The starting design is a 63-residue minibinder with three helices, which lays its first and third across its target, a TonB C-terminal domain-containing protein from Hymenobacter. All structures and binding outcomes here are predictions from a computed model of the interface, not measurements.

Target sequence: MRYSCPAISFSYFKRFLLTLLVGGGLGMLSHSAQAQNQLPQDAESPFRLLPNYEKVYTYVERMPVFKNGGNEGLMAFIKKNRPTLPAGAKGLFMDFVVDKSGKPTQAKLITVPSGITIPTSTYQEVGRLLKEMEFVPGQQGGRAASVSFTVPLARSK

Starting binder sequence: SEPLYERLLELFSRLRRAKKAAVLERLKKDLREVAKALGLDEDYAEQVEDAIEAADEFFRQSQ

Folding the sequences together gives this model.
């Protein structure tokens, strides 16, 4: 990792920035963007290890893609099926892992602000959403990878 | 627009897991820029700000 290189989210923007640069004909891949090696100035590991030594990535070269309409389709699916916001919450998010088979696992609900009790009915609503979610798995180094995801579920008006 | 949605979801994931203040501030900036580029409706724009607020709270508590 290179602290002195401005390899910020360059790897994180790499798909977006590379598309823009190539599309613009600037061809200035001077950011030296590679799949993973040009991390940002305060680089952090792109994965964590589970107790069984399996990697769970925060980001990968090819992110998981929701099968029904891509990741735009994922956002639309959630919007049409918004879970009930817990009383007192301003917002509700879900952390989960898209596993190597493209299935969401290890789901956790996060309230804004933190510490709000989440009722059983909200867990049941989210459980029904999860059953309908299917992804093309993420890929790292040409292999299927487990990838952490966070999606907004609901907010107050 | 699908590459931008892929980037948006990457940024949401990283925002939740940032361990350094400089990384967090950079992710906030990037997330706002991607949201603007997508032309997200008001609902999603506010959810981006809620995600940032949650990340700030989590980061502060983890220090």
């Amino acid at each position: 990792m290179r602290y002195s290189c401005p390899a910020i989210s360059f790897s994180y923007f790499k798909r977006f920035l590379l598309t823009l640069l190539v599309g613009g004909g600037l061809g200035m891949l001077s950011h030296s963007a590679q799949a993973q090696n040009q991390l940002p100035q305060d680089a952090e590991s792109p994965f964590r290890l589970l107790p069984n030594y399996e990697k769970v990535y925060t980001y990968v070269e090819r992110m998981p893609v929701f099968k029904n309409g891509g990741n735009e389709g994922l956002m639309a699916f959630i919007k049409k099926n918004r879970p009930t916001l817990p009383a007192g919450a301003k917002g509700l998010f879900m952390d989960f892992v898209v596993d190597k088979s493209g299935k969401p696992t290890q789901a956790k609900l996060i309230t804004v602000p933190s510490g709000i009790t989440i009722p059983t009915s909200t867990y049941q609503e989210v459980g029904r959403l999860l059953k309908e979610m299917e992804f093309v798995p993420g890929q790292q180094g040409g292999r299927a990878a487990s990838v952490s995801f966070t999606v907004p579920l609901a907010r107050s008006k | 627009s699908e590459p931008l949605y892929e980037r948006l979801l990457e940024l949401f994931s990283r925002l939740r897991r940032a361990k350094k203040a400089a990384v967090l501030e950079r992710l906030k900036k990037d997330l706002r820029e991607v949201a603007k580029a997508l032309g997200l409706d008001e609902d999603y724009a506010e959810q981006v700000e809620d995600a940032i607020e949650a990340a700030d709270e989590f980061f502060r508590q983890s220090q």

Helix 1 runs from a target helix bearing N71, E72 and M75 to a target strand bearing S148, F149 and T150. Helix 3 covers the target's F93 and P152 and sets acidic side chains against its K90 and R155. Each mutant of the binder is built from, and compared with, the working design, which is the best one so far.

The first mutant, E2H with E6F, is a far poorer predicted binder, with no reliable placement on the target. The original glutamates hydrogen-bond to target backbone, E2 at N71 and E72, and E6 at M63. Bulky rings may suit these sites badly, but the two mutations cannot be judged separately.

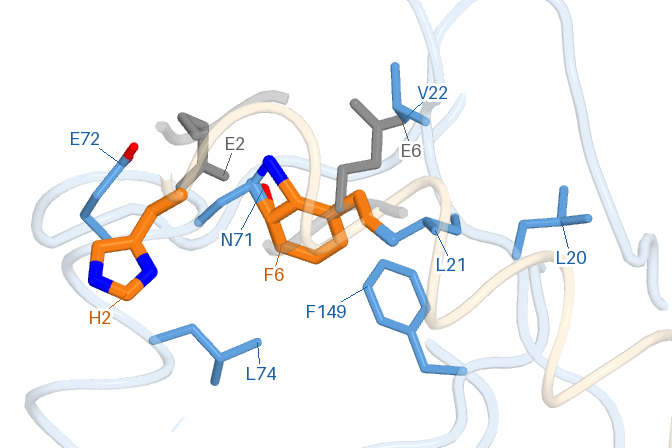
E6F and E2H are shown with target N71, E72, L74 and F149, with old side chains gray, new ones orange and target residues blue. These views use one predicted model apiece and draw its polar contacts as dashes; the description keeps to bonds found in a majority of the models.

With R14E and E53I, predicted affinity falls steeply and the pose becomes uncertain. In the working design, R14 lies against target T58 and Y59, while E53 forms a salt bridge with target K90. One mutation reverses a charge and the other removes one, and either could be responsible.

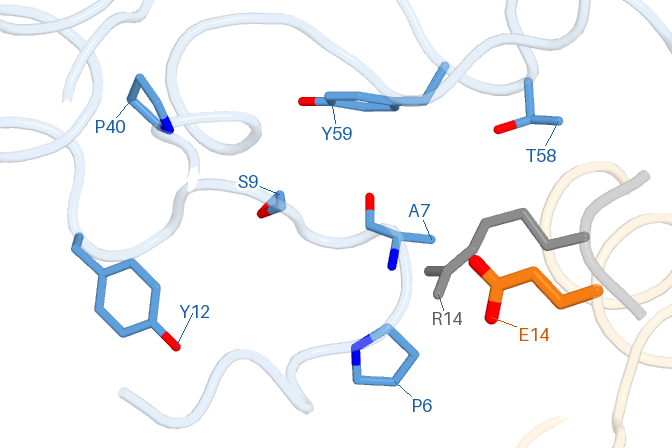
R14E is shown with target T58 and Y59.

The pair R16K and V23I is predicted to bind much more weakly, and the model cannot settle on a complex. Binder R16 pairs with target D95 and rests on I110 and T150, while binder V23 touches target D42 and E44. Lysine keeps the charge but lacks arginine's flat, hydrogen-bonding tip, which may matter, as may isoleucine's extra bulk.

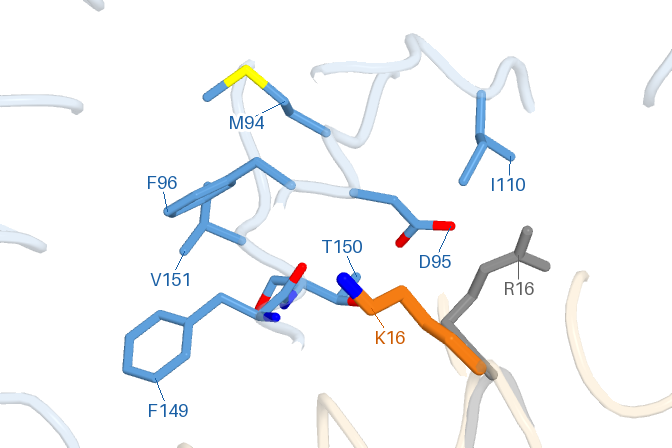
R16K, laid onto the earlier pose, is shown with target D95, I110 and T150.

Combining L9F and R14L gives a far lower predicted affinity. F9 adds target M75 and V151 to the leucine's contacts with N71 and F149, but L14 leaves target Y59 and the binder shifts. Its S13 also loses a hydrogen bond to the backbone of target S148. Extra contacts at one position evidently need not improve the whole interface.

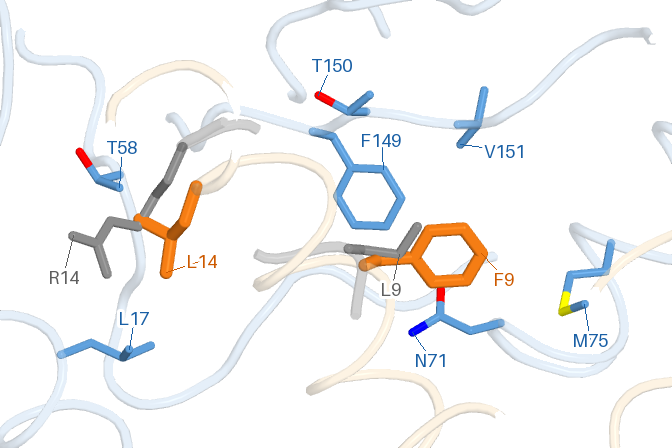
L9F and R14L are shown with target L17, T58, N71, M75, F149 and V151.

Y5R on its own makes a much poorer predicted binder, for which no dependable pose emerges. The tyrosine lies across target N71, E72 and M75. Arginine could in principle pair with E72, so the result suggests that this surface favors a broad ring over a complementary charge.

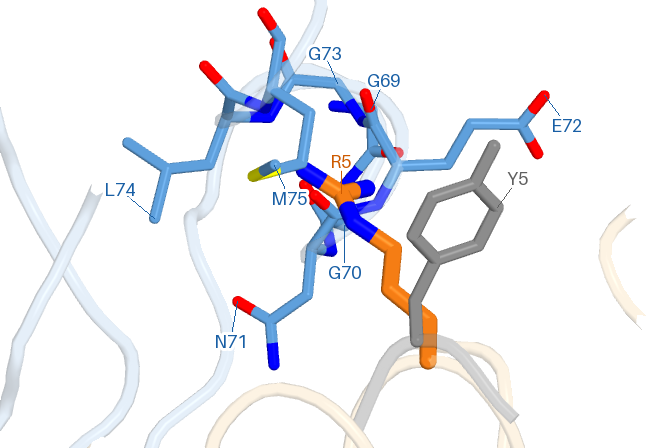
Y5R, laid onto the earlier pose, is shown with target N71, E72 and M75.

The S13T mutant is predicted to bind more tightly. Serine hydrogen-bonds to the backbone of target S148, whereas threonine bonds to that of T150 and nestles against S148 and F149. Binder F12 also gains contact with target F93. The added methyl group probably improves packing while the hydroxyl still engages the strand. S13T enters the working design.

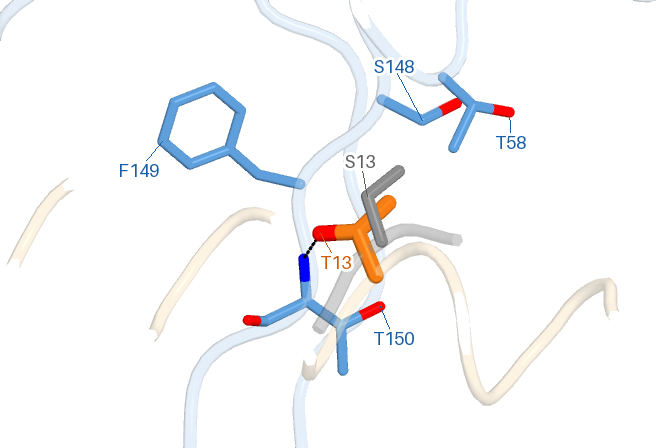
S13T is shown with target S148, F149 and T150.

Predicted affinity drops sharply with D41W, and the binder's position becomes unclear. The aspartate sits in a loop and forms a salt bridge with target K79. Tryptophan cannot form that bridge, and its bulk may also disturb the loop.

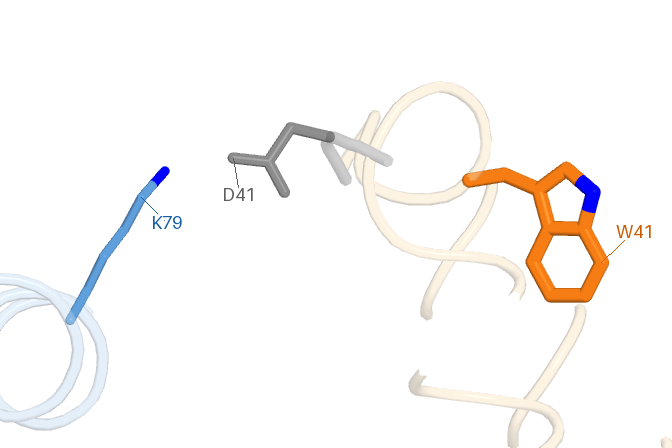
D41W, laid onto the earlier pose, is shown with target K79.

E10D together with F12T is predicted to bind far more weakly, without a trustworthy pose. Binder E10 touches target Y59, and binder F12 covers target F93, T150 and P152. Both replacements are smaller and may fall short of their partners.

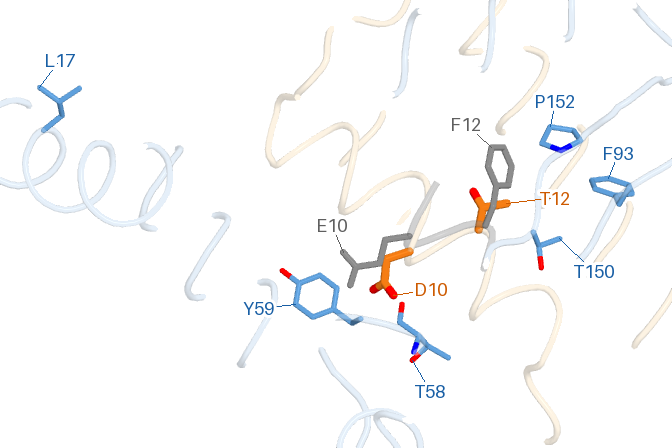
F12T and E10D are shown with target Y59, F93, T150 and P152.

For F12Q alone, predicted affinity is much lower, and again no clear complex forms. The target patch of F93, T150 and P152 is largely nonpolar, so a flexible amide is probably a poor substitute for a phenyl ring. Losing that ring could account for the preceding result too.

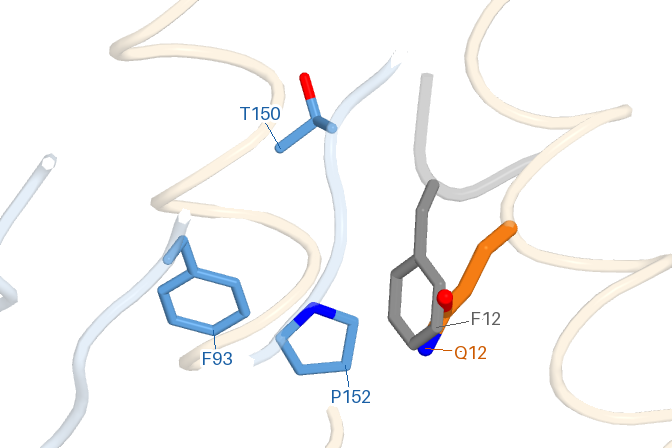
F12Q is shown with target F93, T150 and P152.

The mutant carrying K29R and Q47F is a better predicted binder. Position 29, in helix 2, makes no lasting target contact with either side chain. F47 keeps the glutamine's contacts with target P152 and R155 and adds F93 and A154. Covering this nonpolar surface is the likelier source of the gain, although the mutations are not tested apart. Both join the working design.

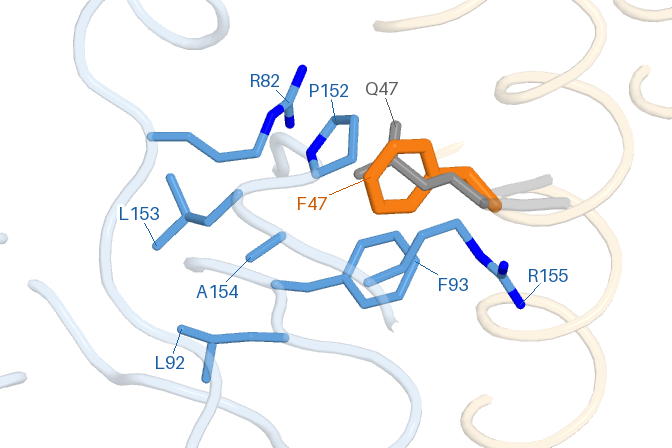
Q47F is shown with target F93, P152, A154 and R155.

R14D brings a large decrease in predicted affinity and leaves the pose unresolved. Aspartate is short and negative, whereas the long arginine lies along target T58 and Y59. Since the mutants with glutamate or leucine here also fare badly, arginine's reach or charge seems important.

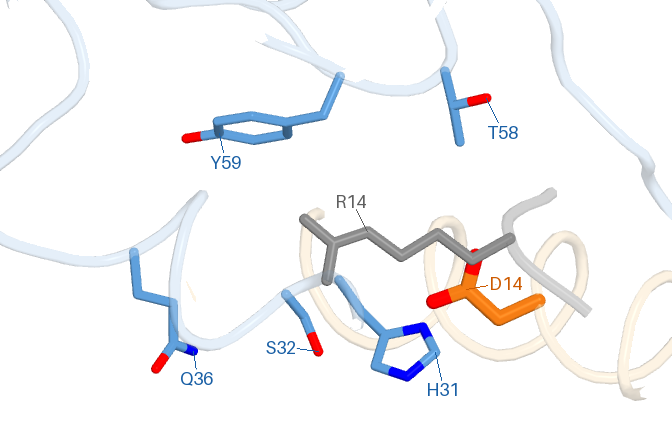
R14D is shown with target T58 and Y59.

The Y44F mutant is predicted to bind more weakly. Either ring contacts target M75, while elsewhere binder L9 loses target V151 and binder F47 gains target L153. These small rearrangements do not clearly explain the decrease.

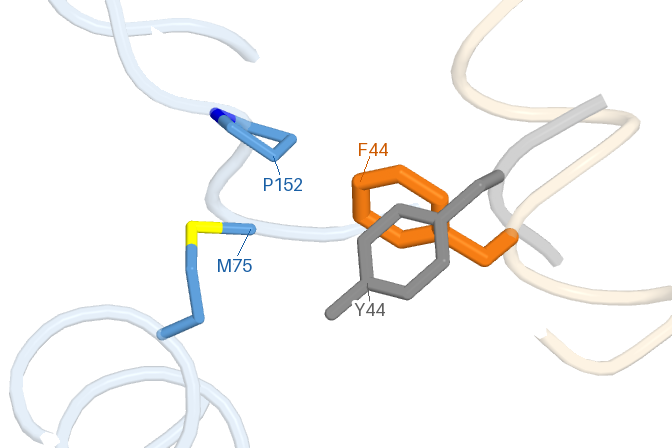
Y44F is shown with target M75 and P152.

When E2D accompanies Y44Q, predicted affinity is far lower and no convincing placement is found. Aspartate may be too short to reach the backbone of target N71 and E72, or may sit badly near that acidic residue. Glutamine, meanwhile, takes away the ring lying on target M75.

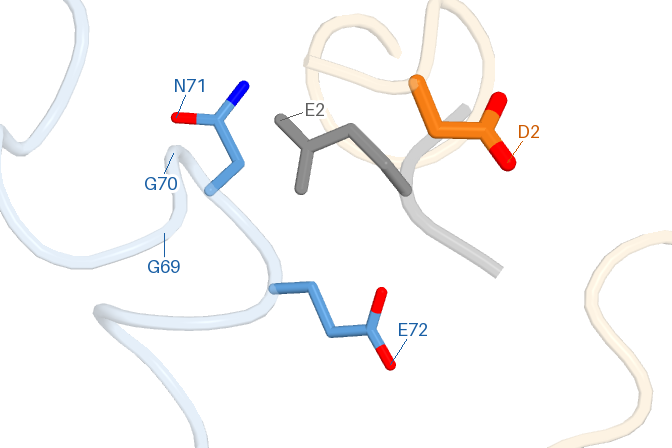
E2D is shown with target G70, N71 and E72.

R17H with F47M yields a much poorer predicted binder. H17 no longer places a full positive charge near target R48, but only grazes target E44 and T150. M47 touches target R82 and P152 but gives up F93, A154 and R155, and binder F12 slips off target F93 and T150. The thinner nonpolar packing is a plausible cause.

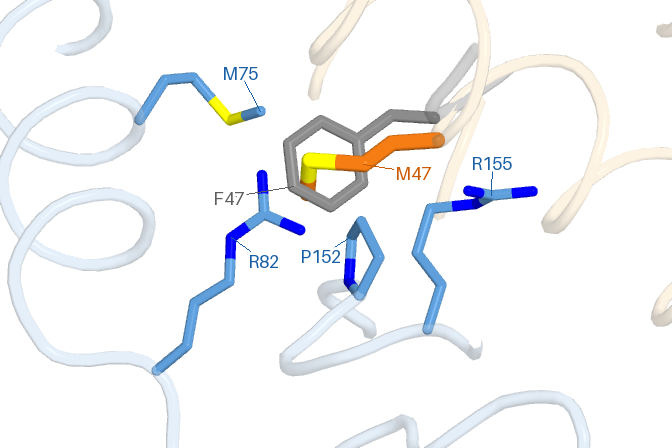
F47M, with the old binder laid onto the new pose, is shown with target R82, P152 and R155.

Predicted affinity increases with L9F and R17H. F9 retains the leucine's contacts with target N71, M75, F149 and V151 and also reaches L74. H17 settles against target T58 and S148, replacing an arginine that lay near the like-charged target R48. Both mutations are carried forward. Each appeared earlier in a much poorer predicted binder, which points to R14L and F47M as the likely liabilities there, and shows why a mutation should not be dismissed on one pairing.

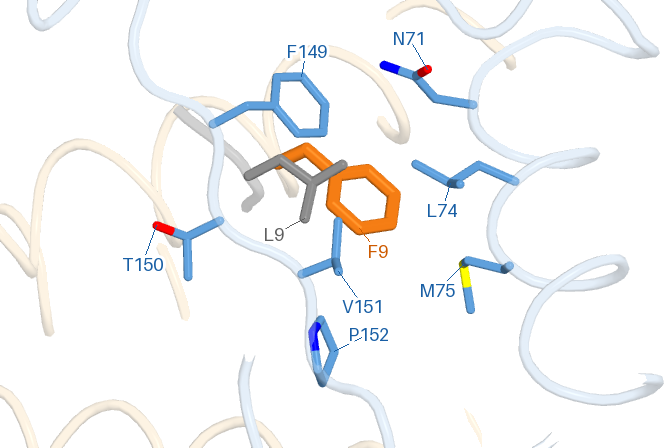
L9F is shown with target N71, L74, M75, F149 and V151.

Pairing Y44Q with E53A lowers predicted affinity. Q44 still touches target M75 but loses P152, which the tyrosine now reaches. A53 gives up both the salt bridge to target K90 and the contact with V112. Either loss could explain the decrease.

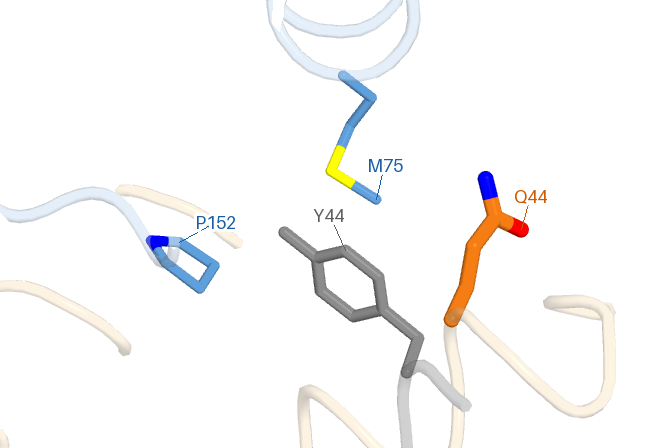
Y44Q is shown with target M75 and P152.

The A18R and F47H mutant is predicted to bind much more weakly and has no well-defined pose. Binder A18, in a loop, makes no regular target contact, while F47 spans target P152 through R155. A smaller, more polar ring probably covers this stretch poorly, although the new arginine may contribute.

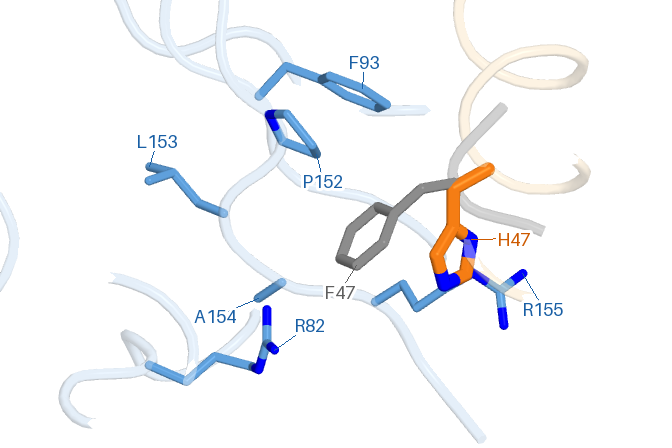
F47H, laid onto the earlier pose, is shown with target P152, L153, A154 and R155.

E2Q leaves predicted affinity essentially unchanged. The glutamine does not maintain the glutamate's contacts with target G70, N71 and E72, but binder Y5 gains a hydrogen bond to E72. Those contacts therefore seem dispensable, and their loss alone is unlikely to explain the earlier mutants at position 2. The working design keeps E2.

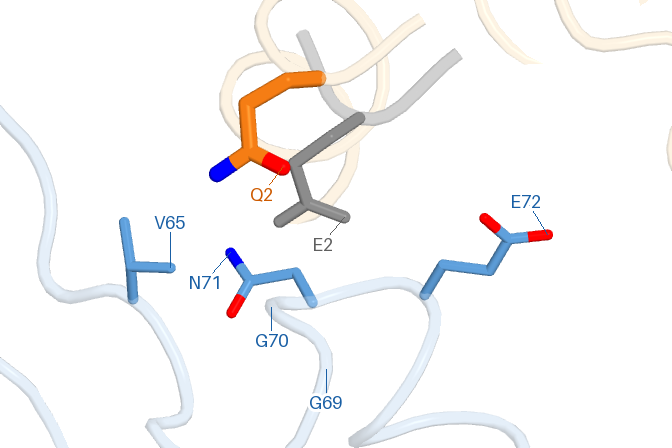
E2Q is shown with target G70, N71 and E72.

The best design overall carries L9F, S13T, R17H, K29R and Q47F. It has a confidently modeled interface and a far higher predicted affinity than the starting design.

Final binder sequence: SEPLYERLFELFTRLRHAKKAAVLERLKRDLREVAKALGLDEDYAEFVEDAIEAADEFFRQSQ

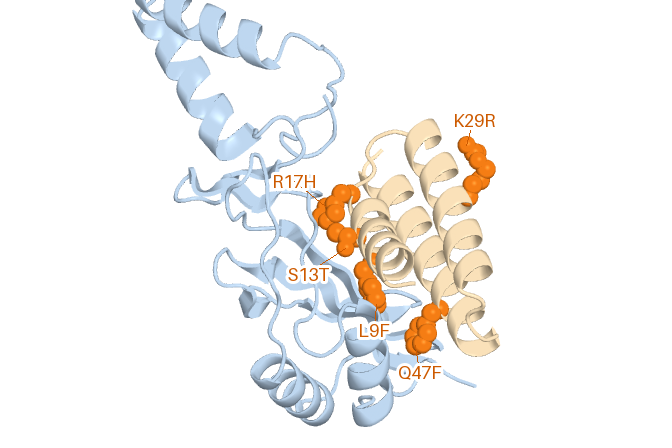
The final complex is shown with the target pale blue, the binder pale orange and the side chains that differ from the start as orange spheres.

For this target, the predictions favor a binder with an aromatic core. Y5 and F9 cover the target helix around N71 and M75, F12 and F47 flank target P152, and Y44 spans target M75 and P152. Threonine at binder position 13 both packs against the target strand and hydrogen-bonds to its backbone. Around this core, the favored design has R14 on target Y59, R16 paired with target D95, and histidine at 17, though that histidine is never tested alone. Its acidic E46, D50 and E53 meet the target's R155 and K90, while position 2 accepts glutamine as well as glutamate. The predictions argue against replacing the core rings with charged, polar or smaller side chains, removing the hydroxyl of Y44, putting an acid at 14, or putting tryptophan in place of the loop's D41.